# Reading an antibody interface on a colicin D immunity protein

A valine flanked by acidic residues sits on a helix of the target, a colicin D immunity protein domain-containing protein. It presents an antibody Fv with a small hydrophobic patch amid negative charge. All structures here are predicted, and the changes in binding are computed from them rather than measured.

Target sequence: MFEKIMNYIKEFLEDTPKDIYEFSIILEDALVDDYDEMHNEQPKATEILADETPDICASAEPGMKPDEIEDFKRKLKIEYDKAMKAVV

Starting Fv: VH: QVQLVQSGAEVKKPGSSVKVSCKASGYRFKYKSISWVRQAPGQGLEYLGIIFPKYGDTNYNEKFKGRVTITADKSTSTAYMELSSLRSEDTAVYYCARGQHMGRSKGLDFDVWGQGTMVTVSS VL: DVVMTQSPLSLPVTLGQPASISCRSSQSVVNSYGLTYLYWFQQRPGQSPRRLIYKSLDPDSGVPDRFSGSGSGTDFTLKISRVEAEDVGVYYCMQSLTSPPTFGQGTKLEIK

In silico complex, binder last:
Amino acid sequence: MFEKIMNYIKEFLEDTPKDIYEFSIILEDALVDDYDEMHNEQPKATEILADETPDICASAEPGMKPDEIEDFKRKLKIEYDKAMKAVV
Amino acid sequence: QVQLVQSGAEVKKPGSSVKVSCKASGYRFKYKSISWVRQAPGQGLEYLGIIFPKYGDTNYNEKFKGRVTITADKSTSTAYMELSSLRSEDTAVYYCARGQHMGRSKGLDFDVWGQGTMVTVSS
Amino acid sequence: DVVMTQSPLSLPVTLGQPASISCRSSQSVVNSYGLTYLYWFQQRPGQSPRRLIYKSLDPDSGVPDRFSGSGSGTDFTLKISRVEAEDVGVYYCMQSLTSPPTFGQGTKLEIK
């Protein structure tokens, strides 16, 4: 589960769709519903990823402007990189 | 397993209040909304209101004219709905239902429901 | 409030046959970006409602094979390709684009 979610984030950062709203919902839901499974696999990395990332996801709205999308990606990249450094 | 477990059935007199609880488990409670929906016997579904537990913000169906109050306790992962000035037409099963995202106002999809709480208002 | 109108209100069906339930909204439930805020729920006898159709990150966790939704704008249809005994219950459509969320009247599906 943890690797699946990290790959989902990586793919988004590499090839971002014009509308990020659906991605933001799916990622938030995964961090909420699949937390325990992810935590069993990668305890510290999951705690780091799931701390701020749900709030970042919640800031997304339908039809965000390009600069808003880039700000979203910047914040998400920071959390992705922090989590990757804690992988065991 | 994502689960919403509600408090037991209530029998109330007209003019009193009822408070129904909804305990969440199997997910991170503060990141999902909780809504309340009721169903009178033999009738359809009616939305009462919503809470977003992280900041405690609420929105209510105006139809209930300020009789409904929704609260949440993040430490116990429990939402509450209180309905005051009860009338016989408030006799219904009251459900809590989870919304799928923390966003404001739109896209309530009610992906998980509690088992329901029967509230009977009789003299 | 957005009025949701279901048809039929009572739907007797022979086992193994298809069923179709219509839902019409008094205004569009599709936003300016093409997102549809229409949902279908099933309520089996004596049970709480259950959301019928949703996709997840796990493709194996599955959309129900015999249930499908279609439609656009204000007109939507829930289809059951082959009705089974466990499909008995009341079906509700709901919109959540415009506050408050509002439900259709319900369609009672029965085996005849």
């Amino acid at each position: 589960m943890f690797e699946k979610i990290m790959n989902y984030i990586k793919e988004f950062l590499e090839d971002t769709p014009k509308d990020i709203y659906e991605f933001s919902i799916i990622l938030e839901d995964a961090l909420v519903d699949d937390y325990d499974e992810m935590h069993n696999e990668q305890p510290k990395a999951t705690e780091i990823l799931a701390d701020e990332t749900p709030d970042i996801c919640a800031s997304a709205e339908p039809g965000m402007k390009p600069d808003e999308i880039e700000d979203f990606k910047r914040k998400l990249k920071i959390e992705y990189d922090k989590a990757m450094k804690a992988v065991v | 397993q994502v689960q919403l477990v509600q408090s037991g059935a209530e029998v109330k007199k007209p003019g009193s209040s009822v408070k129904v609880s909804c305990k969440a488990s199997g997910y991170r409670f503060k990141y999902k909304s909780i809504s309340w929906v009721r169903q009178a016997p033999g009738q359809g579904l009616e939305y009462l209101g919503i809470i977003f537990p992280k900041y405690g913000d609420t929105n209510y169906n105006e139809k209930f004219k300020g009789r409904v109050t929704i609260t949440a306790d993040k430490s116990t992962s429990t939402a509450y709905m209180e309905l005051s000035s009860l009338r016989s037409e408030d006799t219904a099963v009251y459900y809590c239902a989870r919304g799928q995202h923390m966003g404001r106002s739109k896209g309530l999809d009610f992906d998980v429901w509690g088992q329901g709480t029967m509230v009977t208002v009789s003299s | 409030d957005v009025v949701m109108t279901q048809s039929p209100l009572s739907l007797p069906v022979t086992l193994g046959q298809p069923a179709s339930i219509s839902c019409r909204s008094s205004q569009s439930v599709v936003n300016s970006y093409g997102l549809t805020y229409l949902y279908w729920f099933q309520q089996r006898p004596g049970q709480s409602p259950r959301r019928l159709i949703y996709k997840s990150l796990d493709p194996d966790s599955g959309v129900p094979d015999r249930f499908s939704g279609s439609g656009s704008g204000t007109d939507f249809t829930l289809k059951i390709s082959r009705v089974e005994a466990e499909d008995v219950g009341v079906y509700y459509c709901m919109q959540s684009l415009t506050s408050p969320p509002t439900f259709g009247q319900g369609t009672k599906l029965e085996i005849k």

Numbering runs sequentially along each chain instead of following an antibody scheme. Binder residues are labelled heavy or light, and all others belong to the target.

At the start, heavy Tyr27, Arg28, Tyr31 and Lys32 of CDR-H1 surround that valine, target Val32. Heavy Lys32, Lys54 and Arg98 form salt bridges with target Asp29, Asp55 and Asp33, respectively, while light Tyr33 and Leu35 rest against target Pro62. Each design is built from the running best and compared with it.

## Around Val32 and the neighbouring loops

Q: How does heavy Arg28→Met/His101→Ser compare with the start?

A: It ranks worse. Heavy Arg28 lies against target Val32 and Tyr35 and hydrogen-bonds to the Ala50 backbone, whereas heavy His101 only grazes target Glu28. Methionine's inability to donate that bond may matter, but the variant has no reliable pose and either mutation could be responsible.

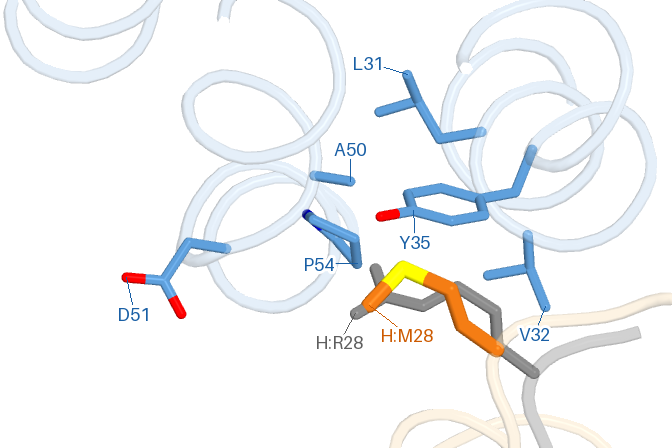
Heavy Arg28→Met, with the old side chain gray, the new one orange, and target residues including Val32, Tyr35 and Ala50 blue. Here and below, any dashes link polar atoms that lie close in one sampled model; the text goes by what most predictions agree on, which may be fewer bonds.

Q: What happens with heavy Arg98→Tyr?

A: The design ranks far worse. Heavy Arg98, at the base of CDR-H3, pairs with target Asp33. The variant cannot be placed with confidence, but a neutral tyrosine would leave that acid without its positive partner.

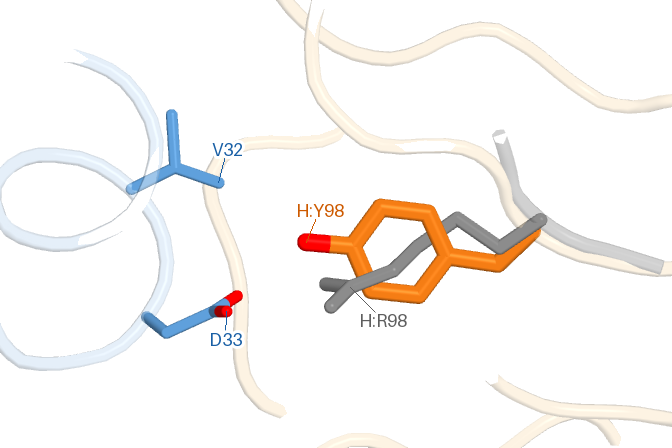
Heavy Arg98→Tyr, laid onto the earlier pose beside target Val32 and Asp33.

Q: Where does heavy Lys32→His/light Tyr33→Leu land?

A: It also ranks far worse. Histidine is mostly uncharged and probably cannot replace the lysine's salt bridge to target Asp29, while leucine offers target Pro62 no aromatic face. With no dependable pose, the two effects remain uncertain and entangled.

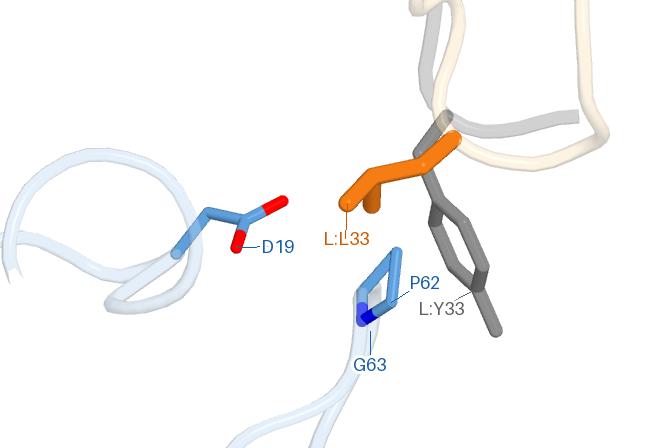
Light Tyr33→Leu, overlaid on the earlier pose near target Asp19, Pro62 and Gly63.

Q: And heavy Tyr27→Arg/Met102→Asn?

A: This pair ranks far worse, so the start remains the running best. Heavy Tyr27 covers target Val32, and heavy Met102 has no lasting contact. Losing the ring is a plausible cost, though the prediction settles on no clear arrangement.

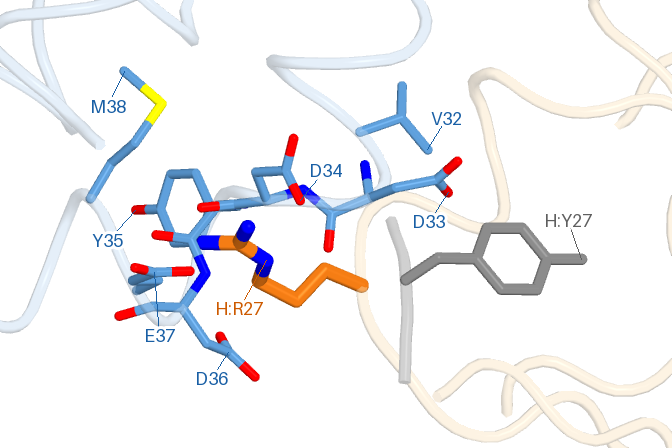
Heavy Tyr27→Arg, placed on the earlier pose near target Val32, Asp33 and Asp36.

Q: What does heavy Tyr31→Phe/Met102→Ser do?

A: It ranks better and becomes the running best. Heavy Phe31 keeps the tyrosine's contacts with target Val32 and Pro54, both nonpolar, and heavy Ser102 still makes no steady contact.

The differences appear elsewhere. Heavy His101 now hydrogen-bonds to target Asp55 and lies against it and Ala58, and heavy Asp111 no longer sits near the like-charged target Asp33. Light Leu57 loses its contacts with target Lys4 and Ile26. A small resettling may explain the gain, but neither mutation can be credited alone.

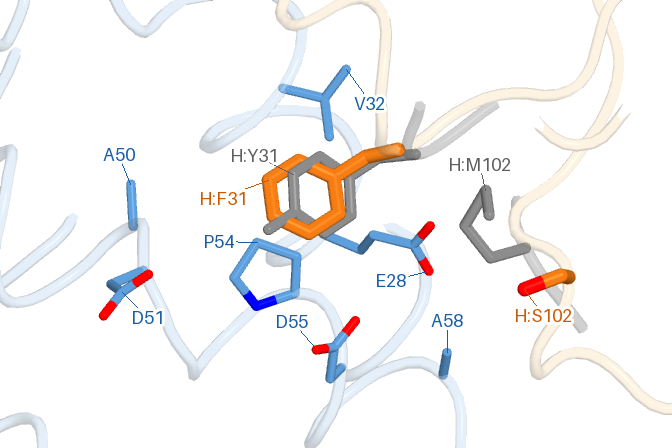
Heavy Tyr31→Phe/Met102→Ser, with target Val32, Pro54, Asp55 and Ala58.

## The acids Glu28, Asp29 and Asp55

Q: How does heavy His101→Trp fare?

A: It ranks far worse. The histidine fits among target Glu28, Asp55 and Ala58, bonding to Asp55. Tryptophan may be too bulky for this polar spot, although there is no trustworthy pose to confirm it.

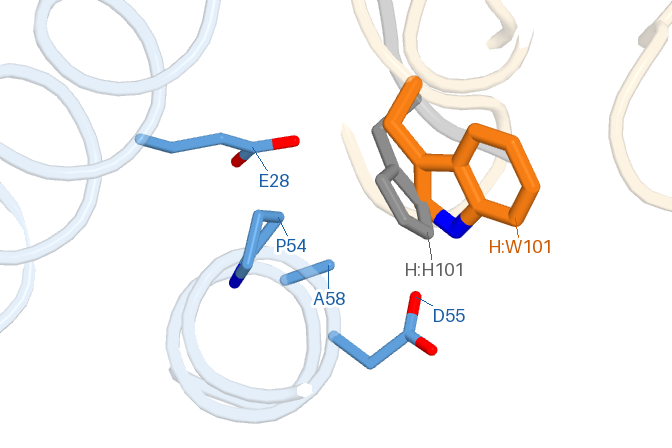
Heavy His101→Trp among target Glu28, Pro54, Asp55 and Ala58.

Q: What about heavy His101→Met/Arg104→Tyr?

A: The result ranks far worse. In the running best, heavy Arg104 forms a salt bridge with target Glu28 and hydrogen-bonds to the backbones of Ser24, Cys57 and Ala60. In the variant the pose shifts: the tyrosine meets only target Glu61, and the methionine merely brushes Glu28, with no bond to Asp55. Both losses probably contribute.

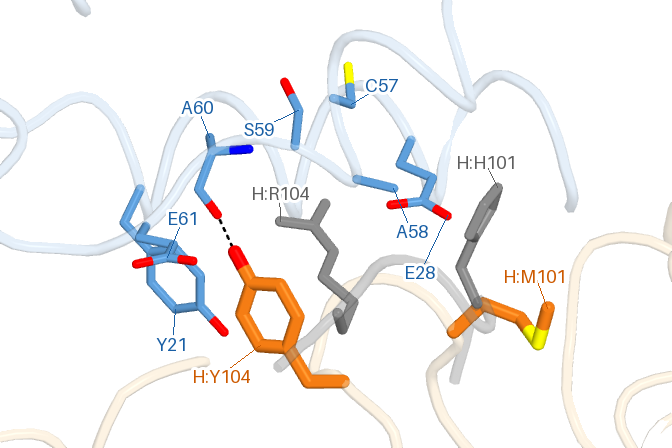
Heavy His101→Met/Arg104→Tyr, with target Glu28, Ala58 and Glu61.

Q: What follows from heavy Lys32→Tyr?

A: It ranks far worse. The lysine both touches target Val32 and pairs with Asp29. No firm pose emerges, but this single mutation suggests that a ring cannot stand in for the flexible, charged side chain.

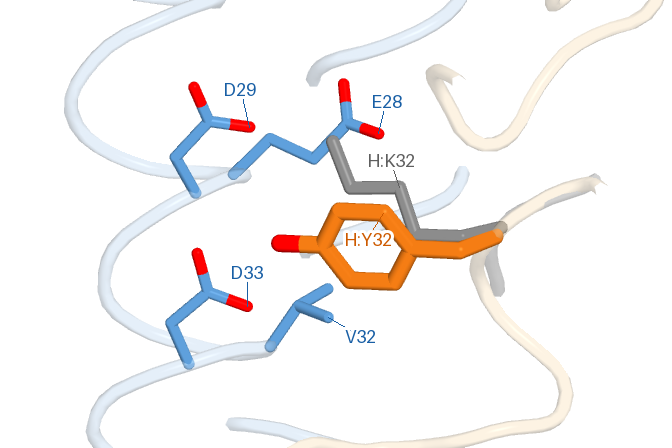
Heavy Lys32→Tyr, superimposed on the earlier pose beside target Asp29 and Val32.

Q: How does heavy Lys54→Tyr/Arg104→Phe compare?

A: It ranks far worse than the running best. The pair removes the positive partners of target Asp55 and Glu28, and phenylalanine's side chain cannot donate hydrogen bonds. That is the likely cost, though the pose is unresolved and each mutation's share is unknown.

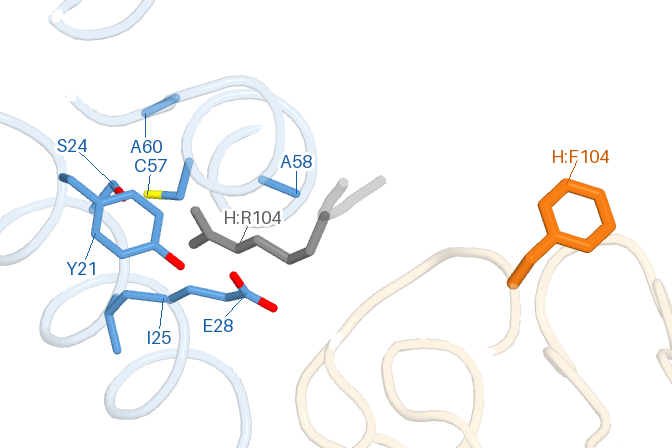
Heavy Arg104→Phe, laid onto the earlier pose near target Ser24, Glu28 and Cys57.

Q: What is the effect of heavy Lys106→Arg?

A: The design ranks better, and the mutation is carried forward. The lysine has no steady partner, but heavy Arg106 pairs with target Glu28, hydrogen-bonds to Ser24 and the Cys57 backbone, and lies against Ile25 and Ala58. It takes over the pocket from heavy Arg104, while heavy His101 loses some packing. Since the charge is unchanged, the advantage may come from arginine's flat, branched tip, which can bond in several directions.

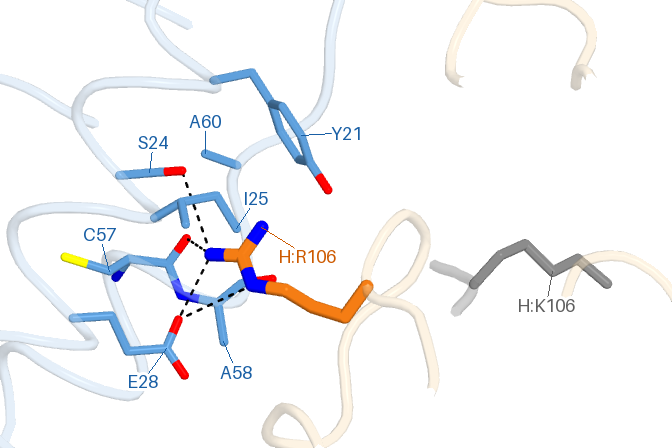
Heavy Lys106→Arg, with the old binder laid onto the new pose near target Ser24, Glu28 and Cys57.

## Tyr35, Pro54 and the Glu61 loop

Q: Where does heavy Arg28→Tyr/Arg104→Pro place?

A: It ranks better and is the new running best. Heavy Tyr28 keeps the backbone-to-backbone hydrogen bond with target Val32 and nestles against Val32, Tyr35 and Ala50. Heavy Arg104, by now only skimming the target, gives way to a proline that contacts target Ser59 and Glu61.

Heavy Tyr55 also gains a hydrogen bond to target Asp55, and heavy Ser105 meets target Glu61, although some packing around target Val32 and Asp33 is lost. Heavy position 104 is plausibly free to change because heavy Arg106 now fills the pocket, but the gain belongs to the pair.

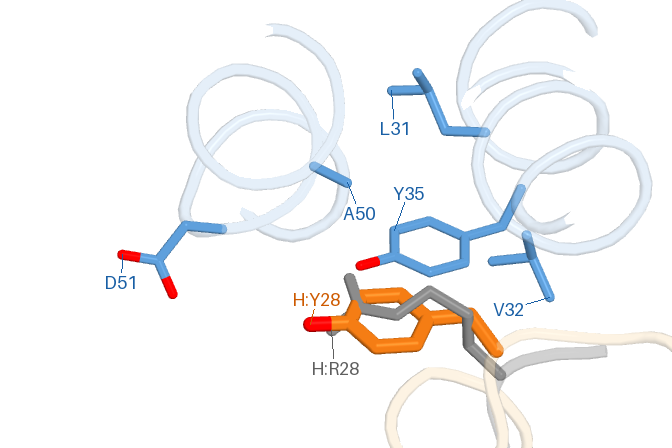
Heavy Arg28→Tyr beside target Val32, Tyr35 and Ala50.

Q: What comes of heavy Phe31→Thr/light Leu35→Gln?

A: This design ranks far worse. Heavy Thr31 still touches target Pro54 and adds Val32, while light Gln35 keeps the leucine's partners and gains a hydrogen bond to target Tyr21. The contacts do not explain the drop. One possibility is the cost of burying polar groups against nonpolar surfaces.

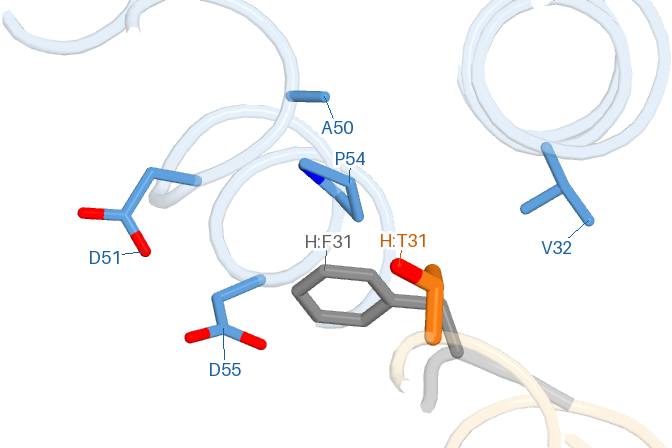
Heavy Phe31→Thr near target Val32 and Pro54.

Q: How does heavy Gly103→Asn turn out?

A: It ranks far worse. Where glycine hardly reaches target Ala58, asparagine bonds to the backbones of Ala58 and Ala60. However, heavy Pro104 loses target Ser59 and Glu61, and heavy Ser105 trades packing against target Tyr21 for a bond to Glu61. Glycine may allow a loop shape that is worth more than the added bonds.

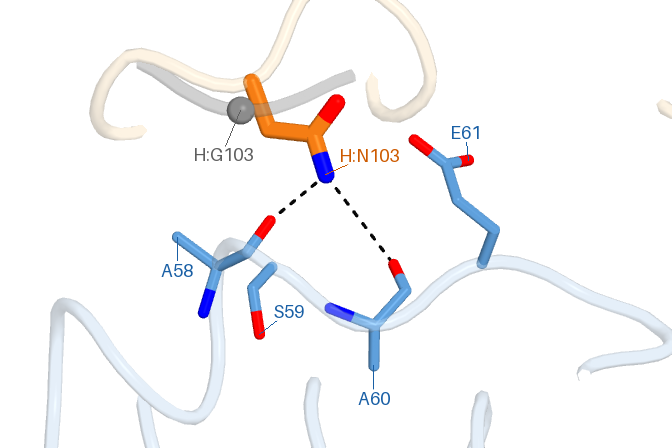
Heavy Gly103→Asn alongside target Ala58, Ser59, Ala60 and Glu61.

Q: What does heavy Phe31→His change?

A: It ranks about the same, and phenylalanine stays. Histidine keeps the contact with target Pro54 and bonds to the Ala50 and Asp51 backbones, while heavy Lys54 gains a salt bridge to target Glu52. The new bonds may just offset the cost of taking a more polar ring out of water.

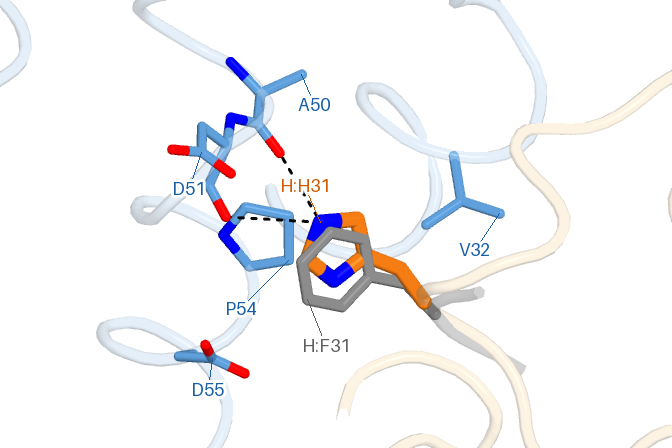
Heavy Phe31→His near target Ala50, Asp51 and Pro54.

Q: How does heavy Tyr27→Arg do on its own?

A: It ranks worse. The arginine leaves target Val32 for Tyr35, Asp36, His39 and Asn40, forming hydrogen bonds and a salt bridge with Asp36. Meanwhile heavy Tyr28 loses its backbone bond to target Val32. The hold on the valine seems to matter more than these new polar contacts.

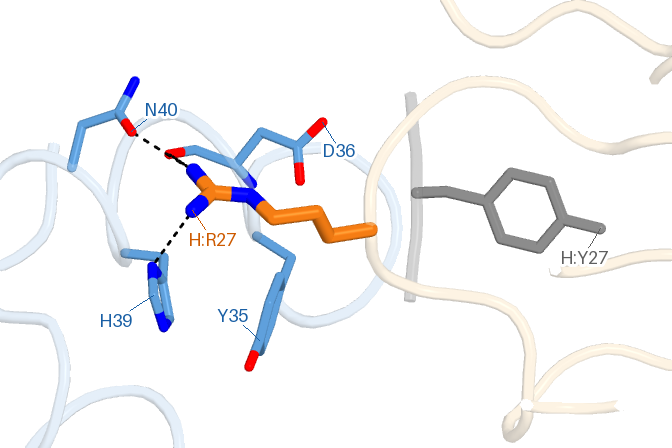
Heavy Tyr27→Arg, with the old binder laid onto the new pose near target Tyr35, Asp36, His39 and Asn40.

Q: And what of heavy Phe31→Met/Arg98→His?

A: The pair ranks far worse. Heavy Met31 contacts target Ala50 and Pro54, but heavy His98 makes no salt bridge to target Asp33. Heavy Lys32 also loses target Asp29, and heavy Tyr28 lets go of target Val32. New contacts with target Glu52, Ala60 and Glu61 do not compensate. The earlier heavy Arg98→Tyr design points to the lost arginine, though methionine may contribute.

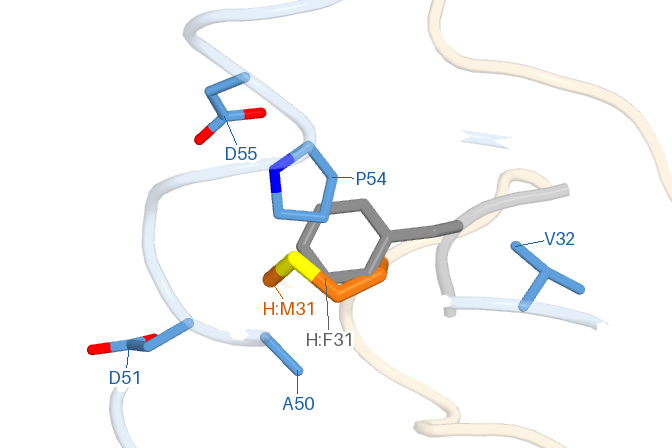
Heavy Phe31→Met near target Val32, Ala50 and Pro54.

## The whole interface

The best design carries heavy Arg28→Tyr/Tyr31→Phe/Met102→Ser/Arg104→Pro/Lys106→Arg. It ranks far better than the start, and its interface is predicted with confidence.

Its sequence: VH: QVQLVQSGAEVKKPGSSVKVSCKASGYYFKFKSISWVRQAPGQGLEYLGIIFPKYGDTNYNEKFKGRVTITADKSTSTAYMELSSLRSEDTAVYYCARGQHSGPSRGLDFDVWGQGTMVTVSS VL: DVVMTQSPLSLPVTLGQPASISCRSSQSVVNSYGLTYLYWFQQRPGQSPRRLIYKSLDPDSGVPDRFSGSGSGTDFTLKISRVEAEDVGVYYCMQSLTSPPTFGQGTKLEIK

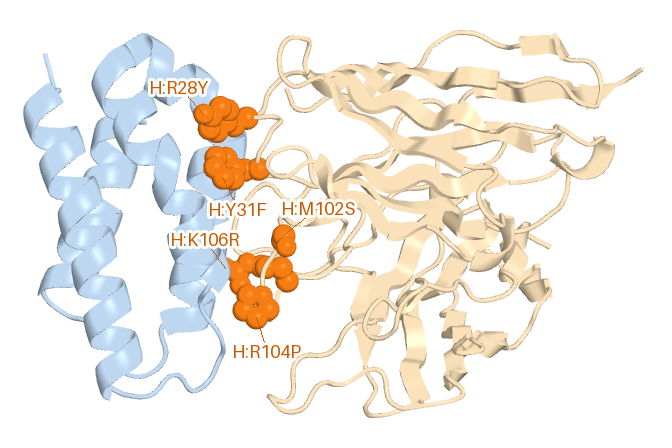
The final complex, with the target pale blue, the binder pale orange and side chains that differ from the start as orange spheres.

The predictions favor positive side chains placed against particular acids: heavy Lys32 at target Asp29, heavy Arg98 at target Asp33, and heavy Arg106 in the pocket at target Glu28. Heavy Lys54 at target Asp55 fits this pattern, though it is never varied alone, and heavy Tyr55 and His101 bond to the same acid.

They also favor rings at heavy positions 27 and 28 over target Val32, with the backbone bond intact, and a ring at heavy position 31 over target Pro54. CDR-H3 does well with heavy Gly103 and, once the pocket is otherwise filled, heavy Pro104. Light Tyr33 and Leu35 supply nonpolar cover for target Pro62.

The changes to avoid are those that strip an acid of its partner, enlarge heavy His101 or Gly103, or give up existing packing for extra hydrogen bonds.